Our target is bacterial arsenate reductase, an enzyme that reduces arsenate to arsenite.

The target sequence, which may be just one domain: MKKAERPSRQTLEELVAKLEDPVEDLVRKDAKFKALGLDAAALVGQPARVVDLLVEHPELLQRPVLVRGDRAIIGRPRERVAPFLR

The nanobody we started from: QWQLVESGGGLVQAGGSLRLSCTASGFTLSTRTTGWYRQTAGNEREWVALISTGGGILYADSVKGRFTISRDNAKNTVYLQMNSLKPEDTAVYYCTAPRTAGGPIGGRYWGQGTPVTVSS

Predicted structure:
């Protein structure tokens, strides 16, 4: 994500509304996540917590996110991409 | 054969309340993030509220504090309690859920919509 592409709260909420994957999968659970002392279990099924976290830490947004009309998925593993687009 | 059926729409004066229902058949709502959208003529559907599989809830800013989403898993039904209604809430309300529980294929189920008119 380029610096000019920081998602607004509204953009993240609309993404969550379209998302077909568990909402917590939008958050990368990497070294930065762990360094912030965050609890992955606290995000499970908690869209408001996920949105709050990603507004504050947009670098934790899991990528790629595929959006097609009123649908969205996380494009991981890569094999998910072609079926979604067909 | 799947179906989503919305009900509870109607005509109401500003400041009034309505309760919308959305009942699924042929699939289970509790395993899917389920939500409400609304649409006015000539515009794209606008997201209103969602309830996740884990029971977490999110509202659009325009309805926060006035609308409440809830789910009754035994009835396979999601509700939208709409209080303090404004003329701006006038729309056709749709419920929706992903066709697959967490999969990338199959699109979304949409109901037929239930019209809501809020008069001043």
């Amino acid at each position: 994500m380029k610096k000019a592409e920081r998602p607004s709260r509204q953009t993240l909420e609309e993404l969550v509304a379209k998302l077909e994957d568990p909402v917590e999968d939008l958050v990368r659970k990497d070294a930065k996540f762990k360094a912030l002392g965050l609890d992955a279990a606290a995000l499970v099924g908690q869209p408001a917590r996920v949105v709050d976290l990603l507004v504050e830490h947009p670098e934790l947004l899991q990528r790629p996110v595929l959006v097609r009309g009123d649908r969205a998925i996380i494009g991981r593993p890569r094999e998910r991409v072609a079926p979604f687009l067909r | 054969q799947w179906q989503l059926v919305e009900s509870g729409g109607g005509l109401v004066q500003a400041g009034g309340s309505l309760r919308l229902s959305c009942t699924a058949s042929g699939f289970t709502l509790s395993t899917r993030t389920t939500g409400w959208y609304r649409q006015t003529a000539g515009n794209e559907r606008e997201w209103v509220a969602l309830i996740s599989t884990g029971g977490g809830i999110l509202y659009a800013d325009s309805v926060k504090g006035r609308f409440t989403i809830s789910r009754d898993n035994a009835k396979n039904t999601v509700y939208l309690q709409m209080n303090s209604l404004k003329p701006e809430d006038t729309a056709v309300y749709y419920c929706t859920a992903p066709r697959t529980a967490g999969g990338p294929i199959g699109g979304r189920y949409w109901g037929q919509g239930t019209p809501v008119t809020v008069s001043s």

The site included a helical surface around target E13, A17 and P47, the loop holding G45, and a charged region around E20, D70 and R71. The nanobody laid CDR2 against the helices and the G45 loop, and CDR3 against the charged region, with framework residues assisting both. Numbering runs sequentially along each chain and follows no antibody scheme.

Every structure and binding effect I describe was computed, and none was measured in a laboratory. Each variant carried one or two swaps and was compared with the parent, meaning the best design up to that point.

## Variant 1: L50Y + G107N

We begin with L50Y in CDR2 and G107N in CDR3, together predicted to be very harmful. The leucine had rested against target V16, A17 and P47, while the glycine grazed target E20 and R71. The variant could not be placed reliably on the target. Either larger side chain may have crowded the interface.

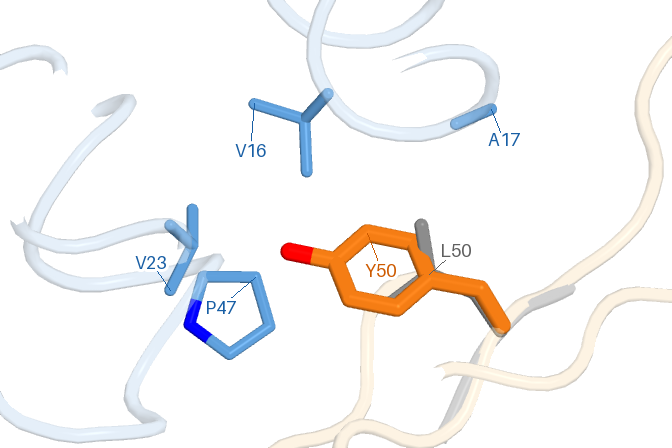
L50Y laid onto the parent's pose, with the old side chain in gray, the new one in orange, and target V16, A17, V23 and P47 in blue. Only one of the repeated predictions is pictured each time, with dashes for its possible hydrogen bonds; the text counts only contacts that most of the models share.

## Variant 2: G55L + P98K

G55L + P98K was predicted to destabilize the complex. In the parent, G55 of CDR2 just reached target G45, and P98 of CDR3 leaned on target E20. You might expect lysine to suit a nearby glutamate, but no dependable binding geometry emerged. Both swaps could have altered loop shape.

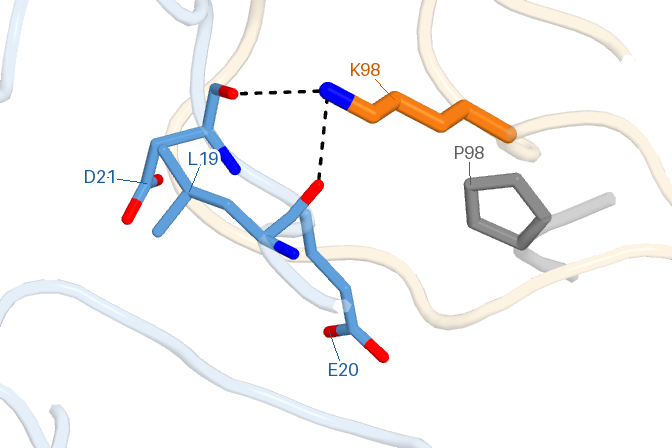
P98K beside target L19, E20 and D21.

## Variant 3: G102S

The CDR3 swap G102S was predicted to be neutral, and was not kept. Glycine had shared a backbone hydrogen bond with target E20, whereas serine found no lasting partner. Binder P98 also lost its contact with E20, and binder R108 its hydrogen bond to target K18. These losses do not explain the unchanged outcome.

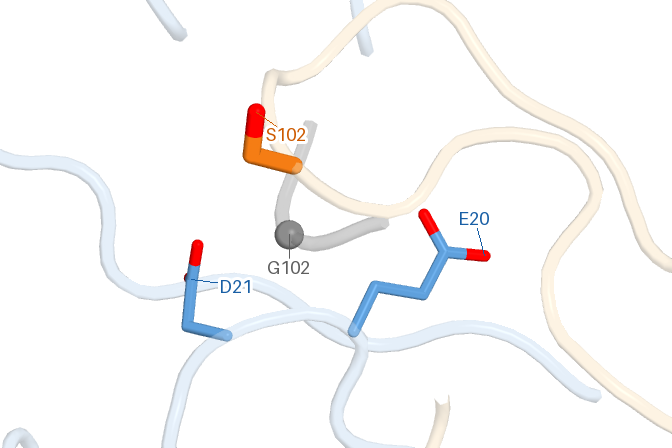
G102S near target E20 and D21.

## Variant 4: L50M + I105L

Next came L50M + I105L, a pair predicted to be deleterious. Binder L50 had sat against target V16, A17 and P47, and I105 in CDR3 against target P83. Both replacements were still hydrophobic, yet the binding arrangement became uncertain, suggesting that shape mattered at one position or both.

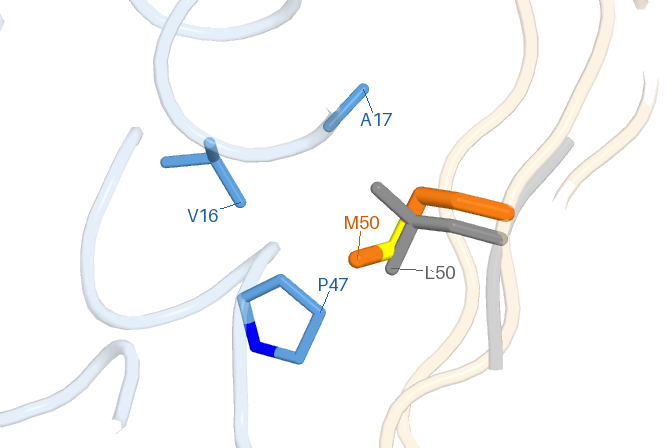
L50M with target V16, A17 and P47.

## Variant 5: I105P + R108M

Combining I105P and R108M in CDR3 was predicted to be harmful. The isoleucine had touched target P83, while the arginine hydrogen-bonded to the backbone of target K18 and lay against D70 and R71. Methionine lacks arginine's charge and side-chain donors, but this variant gave no trustworthy structure and could not separate the two swaps.

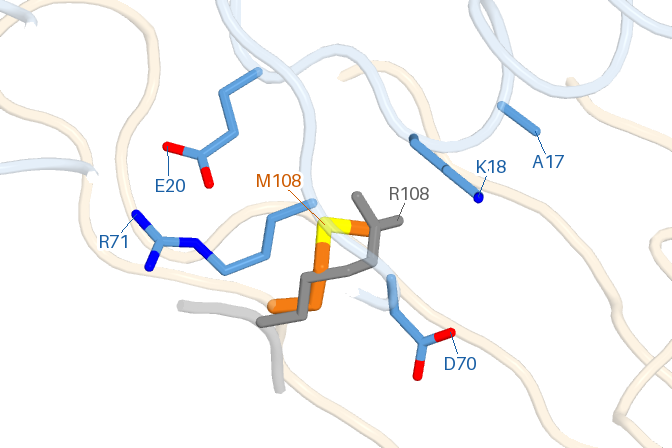
R108M among target A17, K18, E20, D70 and R71.

## Variant 6: G54Y + P104W

Two aromatic swaps, G54Y + P104W, were predicted to destabilize the complex severely. G54 in CDR2 had skimmed target G45 and Q46. P104 in CDR3 had touched target R80 and hydrogen-bonded through its backbone to target R71. The new contacts could not be established, though one or both rings may have lacked room.

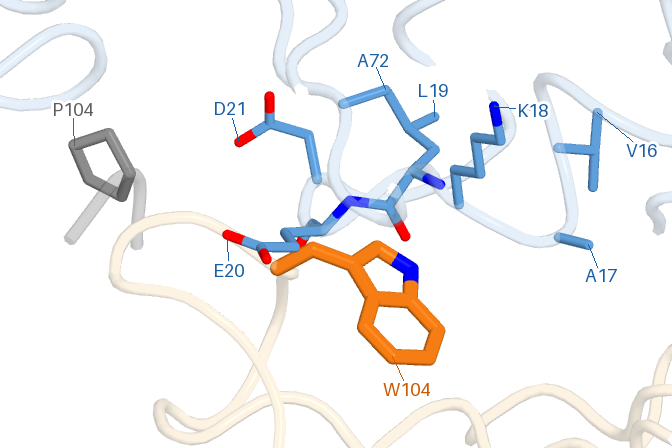
P104W laid onto the parent's pose, with target V16 through D21 and A72.

## Variant 7: G54T + G56V

Within CDR2, G54T + G56V was predicted to be strongly deleterious. Binder G54 had made only glancing contact, but G56 had formed a backbone-to-backbone hydrogen bond with target G45. The variant had no clear placement. Threonine and valine branch close to the backbone, so they may have disfavored a turn that glycine allowed.

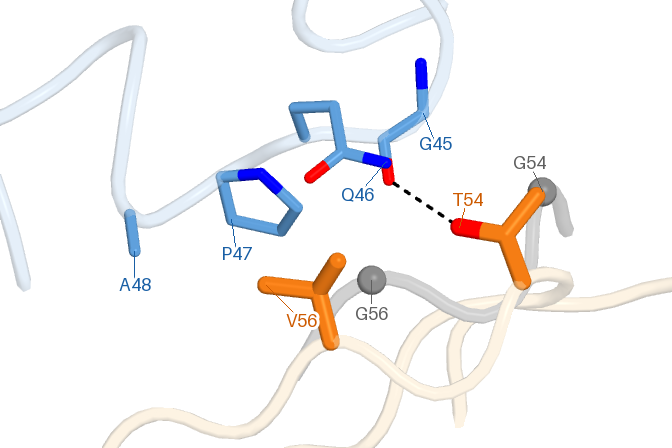
G54T + G56V beside target G45, Q46, P47 and A48.

## Variant 8: S52I

On its own, S52I in CDR2 was predicted to be very harmful. Serine had nestled against target G45 and P47, hydrogen-bonding to the G45 backbone. With isoleucine, the nanobody found no convincing fit. My inference is that a bulky, branched side chain could not sit so close to the target's main chain.

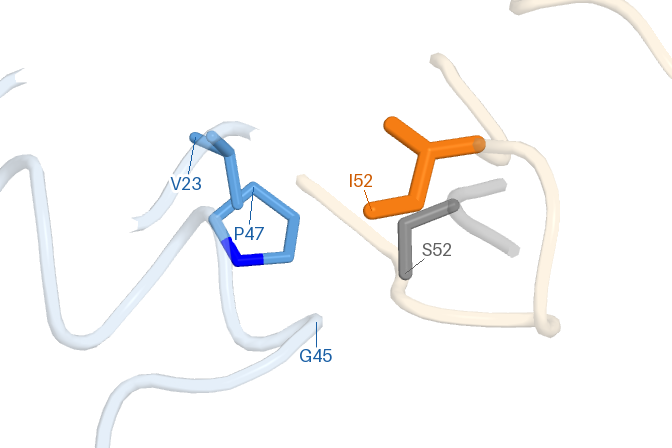
S52I with target V23, G45 and P47.

## Variant 9: P104D

P104D in CDR3 was predicted to be harmless, and the parent stayed in place. Proline's contact with target R80 and its backbone hydrogen bond to R71 gave way to a faint touch between aspartate and target E20. Meanwhile, binder I105 gained contacts with target I73 and R80, which may have offset the loss.

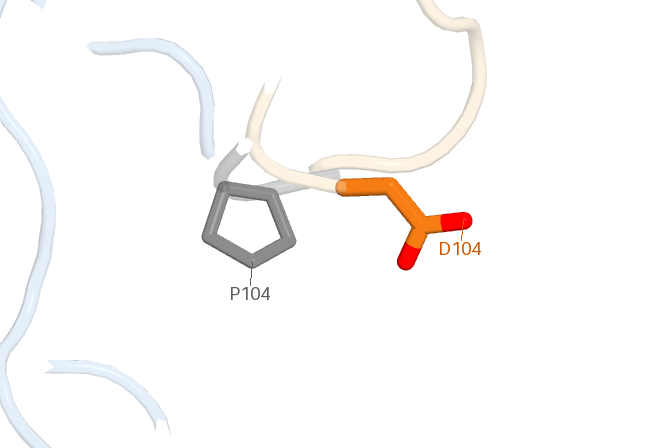
P104D, with the parent laid onto the new pose and no target residue close enough to be drawn.

## Variant 10: I105P

Taken alone, I105P was predicted to stabilize the complex, and this variant became the parent. Where isoleucine had met target P83, proline settled against target I73 and R80. The backbones of binder G106 and G107 also gained hydrogen bonds to target E20. Proline restricts backbone rotation, so it plausibly held CDR3 in a shape that presented those groups. In hindsight, R108M was the likely liability in variant 5.

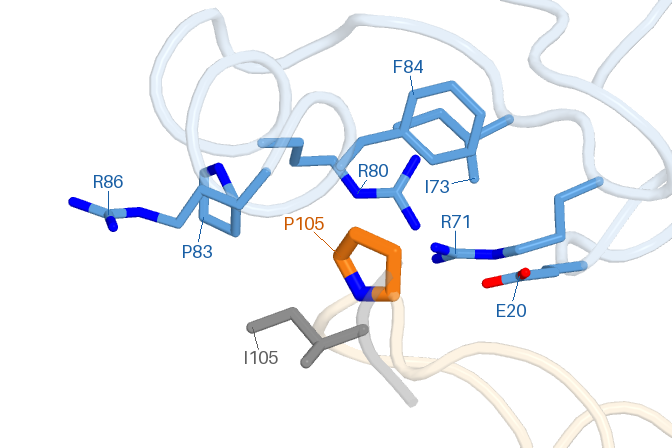
I105P with surrounding target residues, including E20, I73, R80 and P83.

## Variant 11: L58R

With I105P carried forward, L58R in CDR2 was predicted to be highly deleterious. Leucine had lain across target E13, P47 and A48, and the arginine variant could not be positioned with confidence. Arginine can pair with glutamate, but covering proline and alanine with a charged group probably cost more than such a pairing offered.

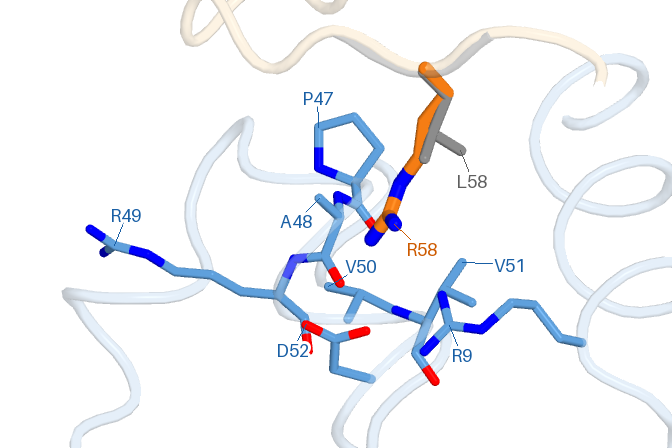
L58R laid onto the parent's pose, near target R9 and P47 through D52.

## Variant 12: G56Y

Another CDR2 swap, G56Y, was predicted to destabilize the complex greatly. Glycine's backbone had bonded directly to that of target G45, while tyrosine left the binding geometry unresolved. Together with variant 7, this suggested that the close approach depended on glycine's small size or its unusual backbone freedom.

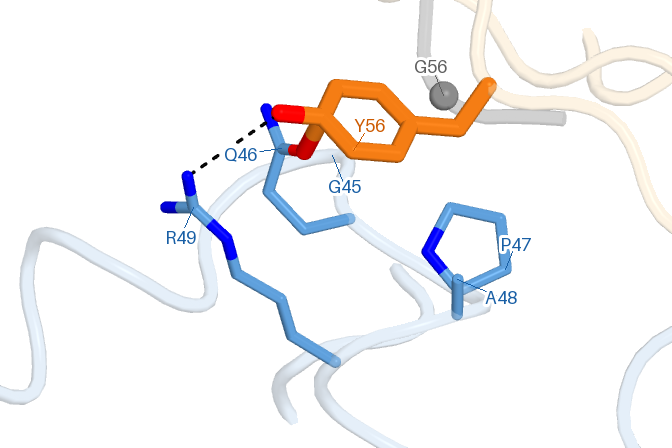
G56Y beside target G45 through R49.

## Variant 13: L50I

The predicted effect of L50I in CDR2 was neutral, so leucine stayed. Isoleucine covered the same target residues, V16, A17 and P47, as a hydrophobic side chain of equal size well might. In the binder's framework, R45 gained a salt bridge to target D70 and W47 reached target E14, while W110 lost its hydrogen bond to D70. Those changes apparently balanced.

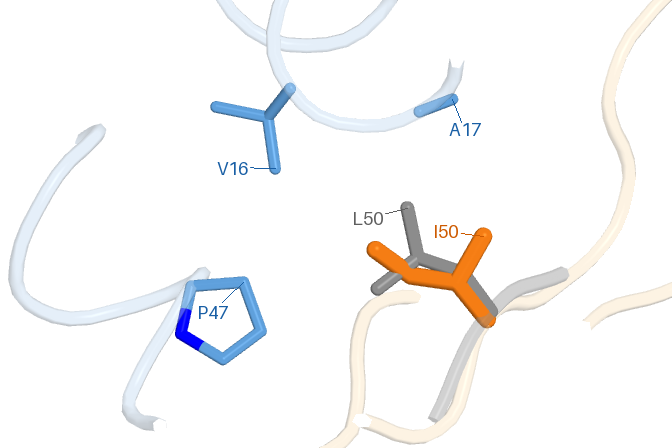
L50I with target V16, A17 and P47.

## Variant 14: L58E + G103D

Introducing two acids, L58E + G103D, was predicted to be severely harmful. Binder L58 had covered target E13, P47 and A48, and the backbone of G103 in CDR3 had hydrogen-bonded to target R80. No reliable complex emerged. Repulsion from target E13 is one possible reason, and a distorted CDR3 is another.

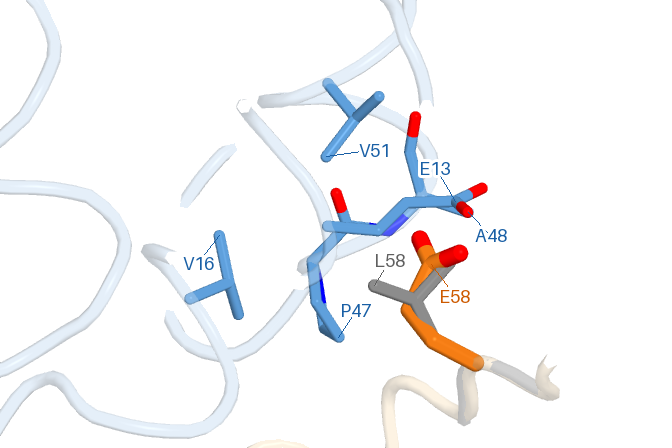
L58E laid onto the parent's pose, among target E13, V16, P47, A48 and V51.

## Variant 15: G54D + G106N

G54D + G106N was predicted to be strongly deleterious. G54 in CDR2 had only brushed target G45 and Q46, whereas G106 in CDR3 supplied a backbone hydrogen bond to target E20. The variant's placement was uncertain. Either the added charge or the loss of glycine's flexibility could have been responsible.

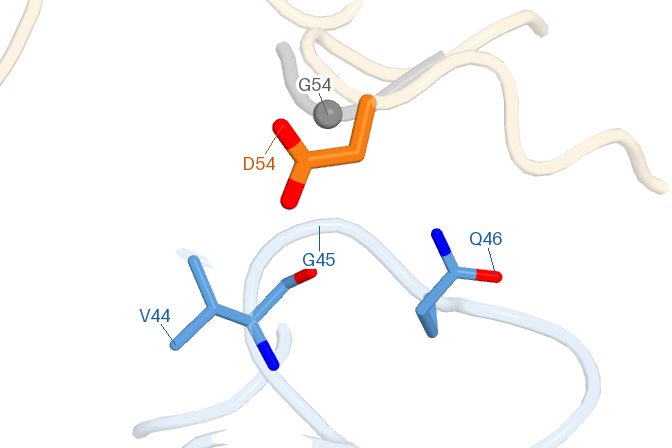
G54D beside target V44, G45 and Q46.

## Variant 16: R108L

The single CDR3 swap R108L was predicted to destabilize the complex sharply. Arginine had hydrogen-bonded to the backbone of target K18 and rested against D70. Leucine lost that bond and scarcely reached D70, and binder W110 also lost its hydrogen bond to that aspartate. A long, positive side chain seemed better suited to this acidic neighbor.

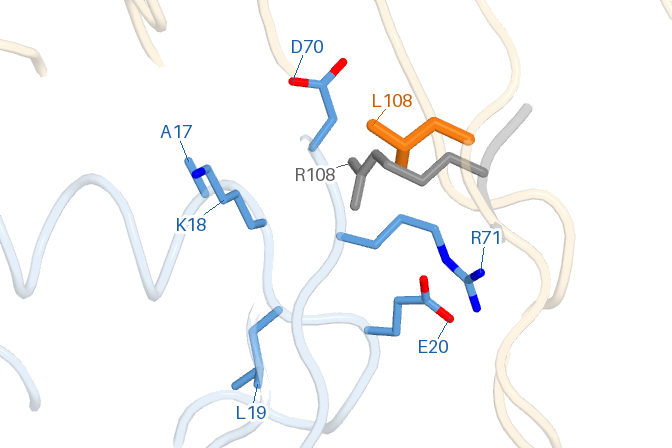
R108L among target A17 through E20, D70 and R71.

## Variant 17: P98H + R108L

Pairing P98H with R108L in CDR3 was likewise predicted to be very harmful. In this parent, P98 lightly touched target E20, while R108 engaged target K18 and D70. The variant's contacts could not be assigned with confidence. Histidine did not rescue the leucine swap, and its own effect remained unknown.

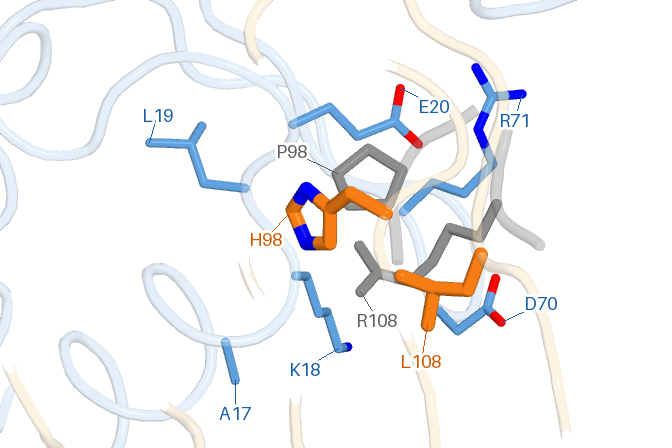
P98H + R108L near target A17 through E20, D70 and R71.

## Variant 18: S52G + G54N

In CDR2, S52G + G54N was predicted to be highly beneficial, and both swaps were kept. Binder position 52 gave up its hydrogen bond to target G45, retaining only light contact with G45 and P47. Position 54, previously a marginal contact, now lay against target V44 and G45. Its asparagine hydrogen-bonded to the V44 backbone, and its own backbone bonded to target Q46.

Elsewhere, binder R45 gained a salt bridge to target D70 and W47 reached target E14, while binder L50 lost contact with target P47 and W110 lost its hydrogen bond to target D70. Perhaps glycine let the loop settle while the amide engaged exposed target backbone, but neither swap was tested alone, so the credit belongs to the pair.

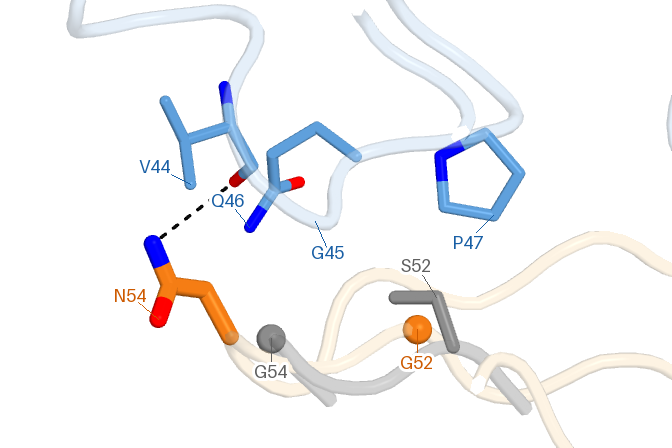
S52G + G54N beside target V44, G45, Q46 and P47.

## What this target wants from a binder

The best design overall carried S52G + G54N + I105P, which together were predicted to stabilize the complex greatly relative to the start.

Its sequence: QWQLVESGGGLVQAGGSLRLSCTASGFTLSTRTTGWYRQTAGNEREWVALIGTNGGILYADSVKGRFTISRDNAKNTVYLQMNSLKPEDTAVYYCTAPRTAGGPPGGRYWGQGTPVTVSS

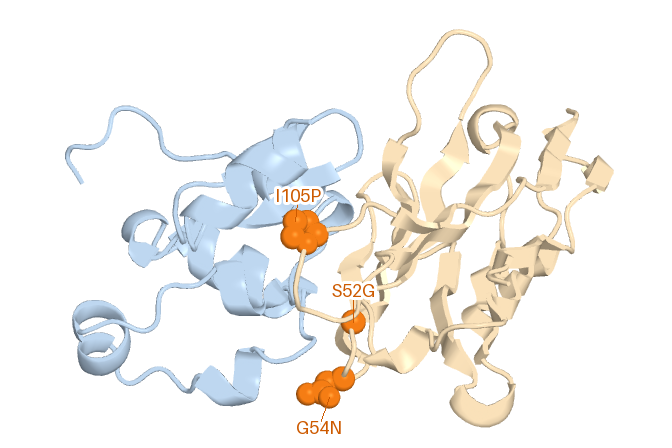
The whole final complex, with the target in pale blue, the binder in pale orange, and side chains that differ from the start as orange spheres.

So what should you take away? On the target's helical surface, the predictions favor medium-sized hydrophobic side chains: leucine or isoleucine at binder position 50 and leucine at 58, supported by framework W47. Along the target's V44 to Q46 loop, they favor close backbone contact, with glycine at binder position 56 and the combination of G52 and N54.

In CDR3, they favor proline at 105 against target I73 and R80, with the backbones of binder G106 and G107 bonding to target E20, and arginine at 108 reaching the backbone of target K18. The final model also placed framework Y37 at target A17, and framework R45 and W110 at target D70, although no framework position was varied.

The predictions argue against bulk at binder positions 52 and 56, charge at 58, and a hydrophobic replacement at 108. They favor a binder that covers the nonpolar patch without crowding it and brings hydrogen-bonding groups close to the target's backbone.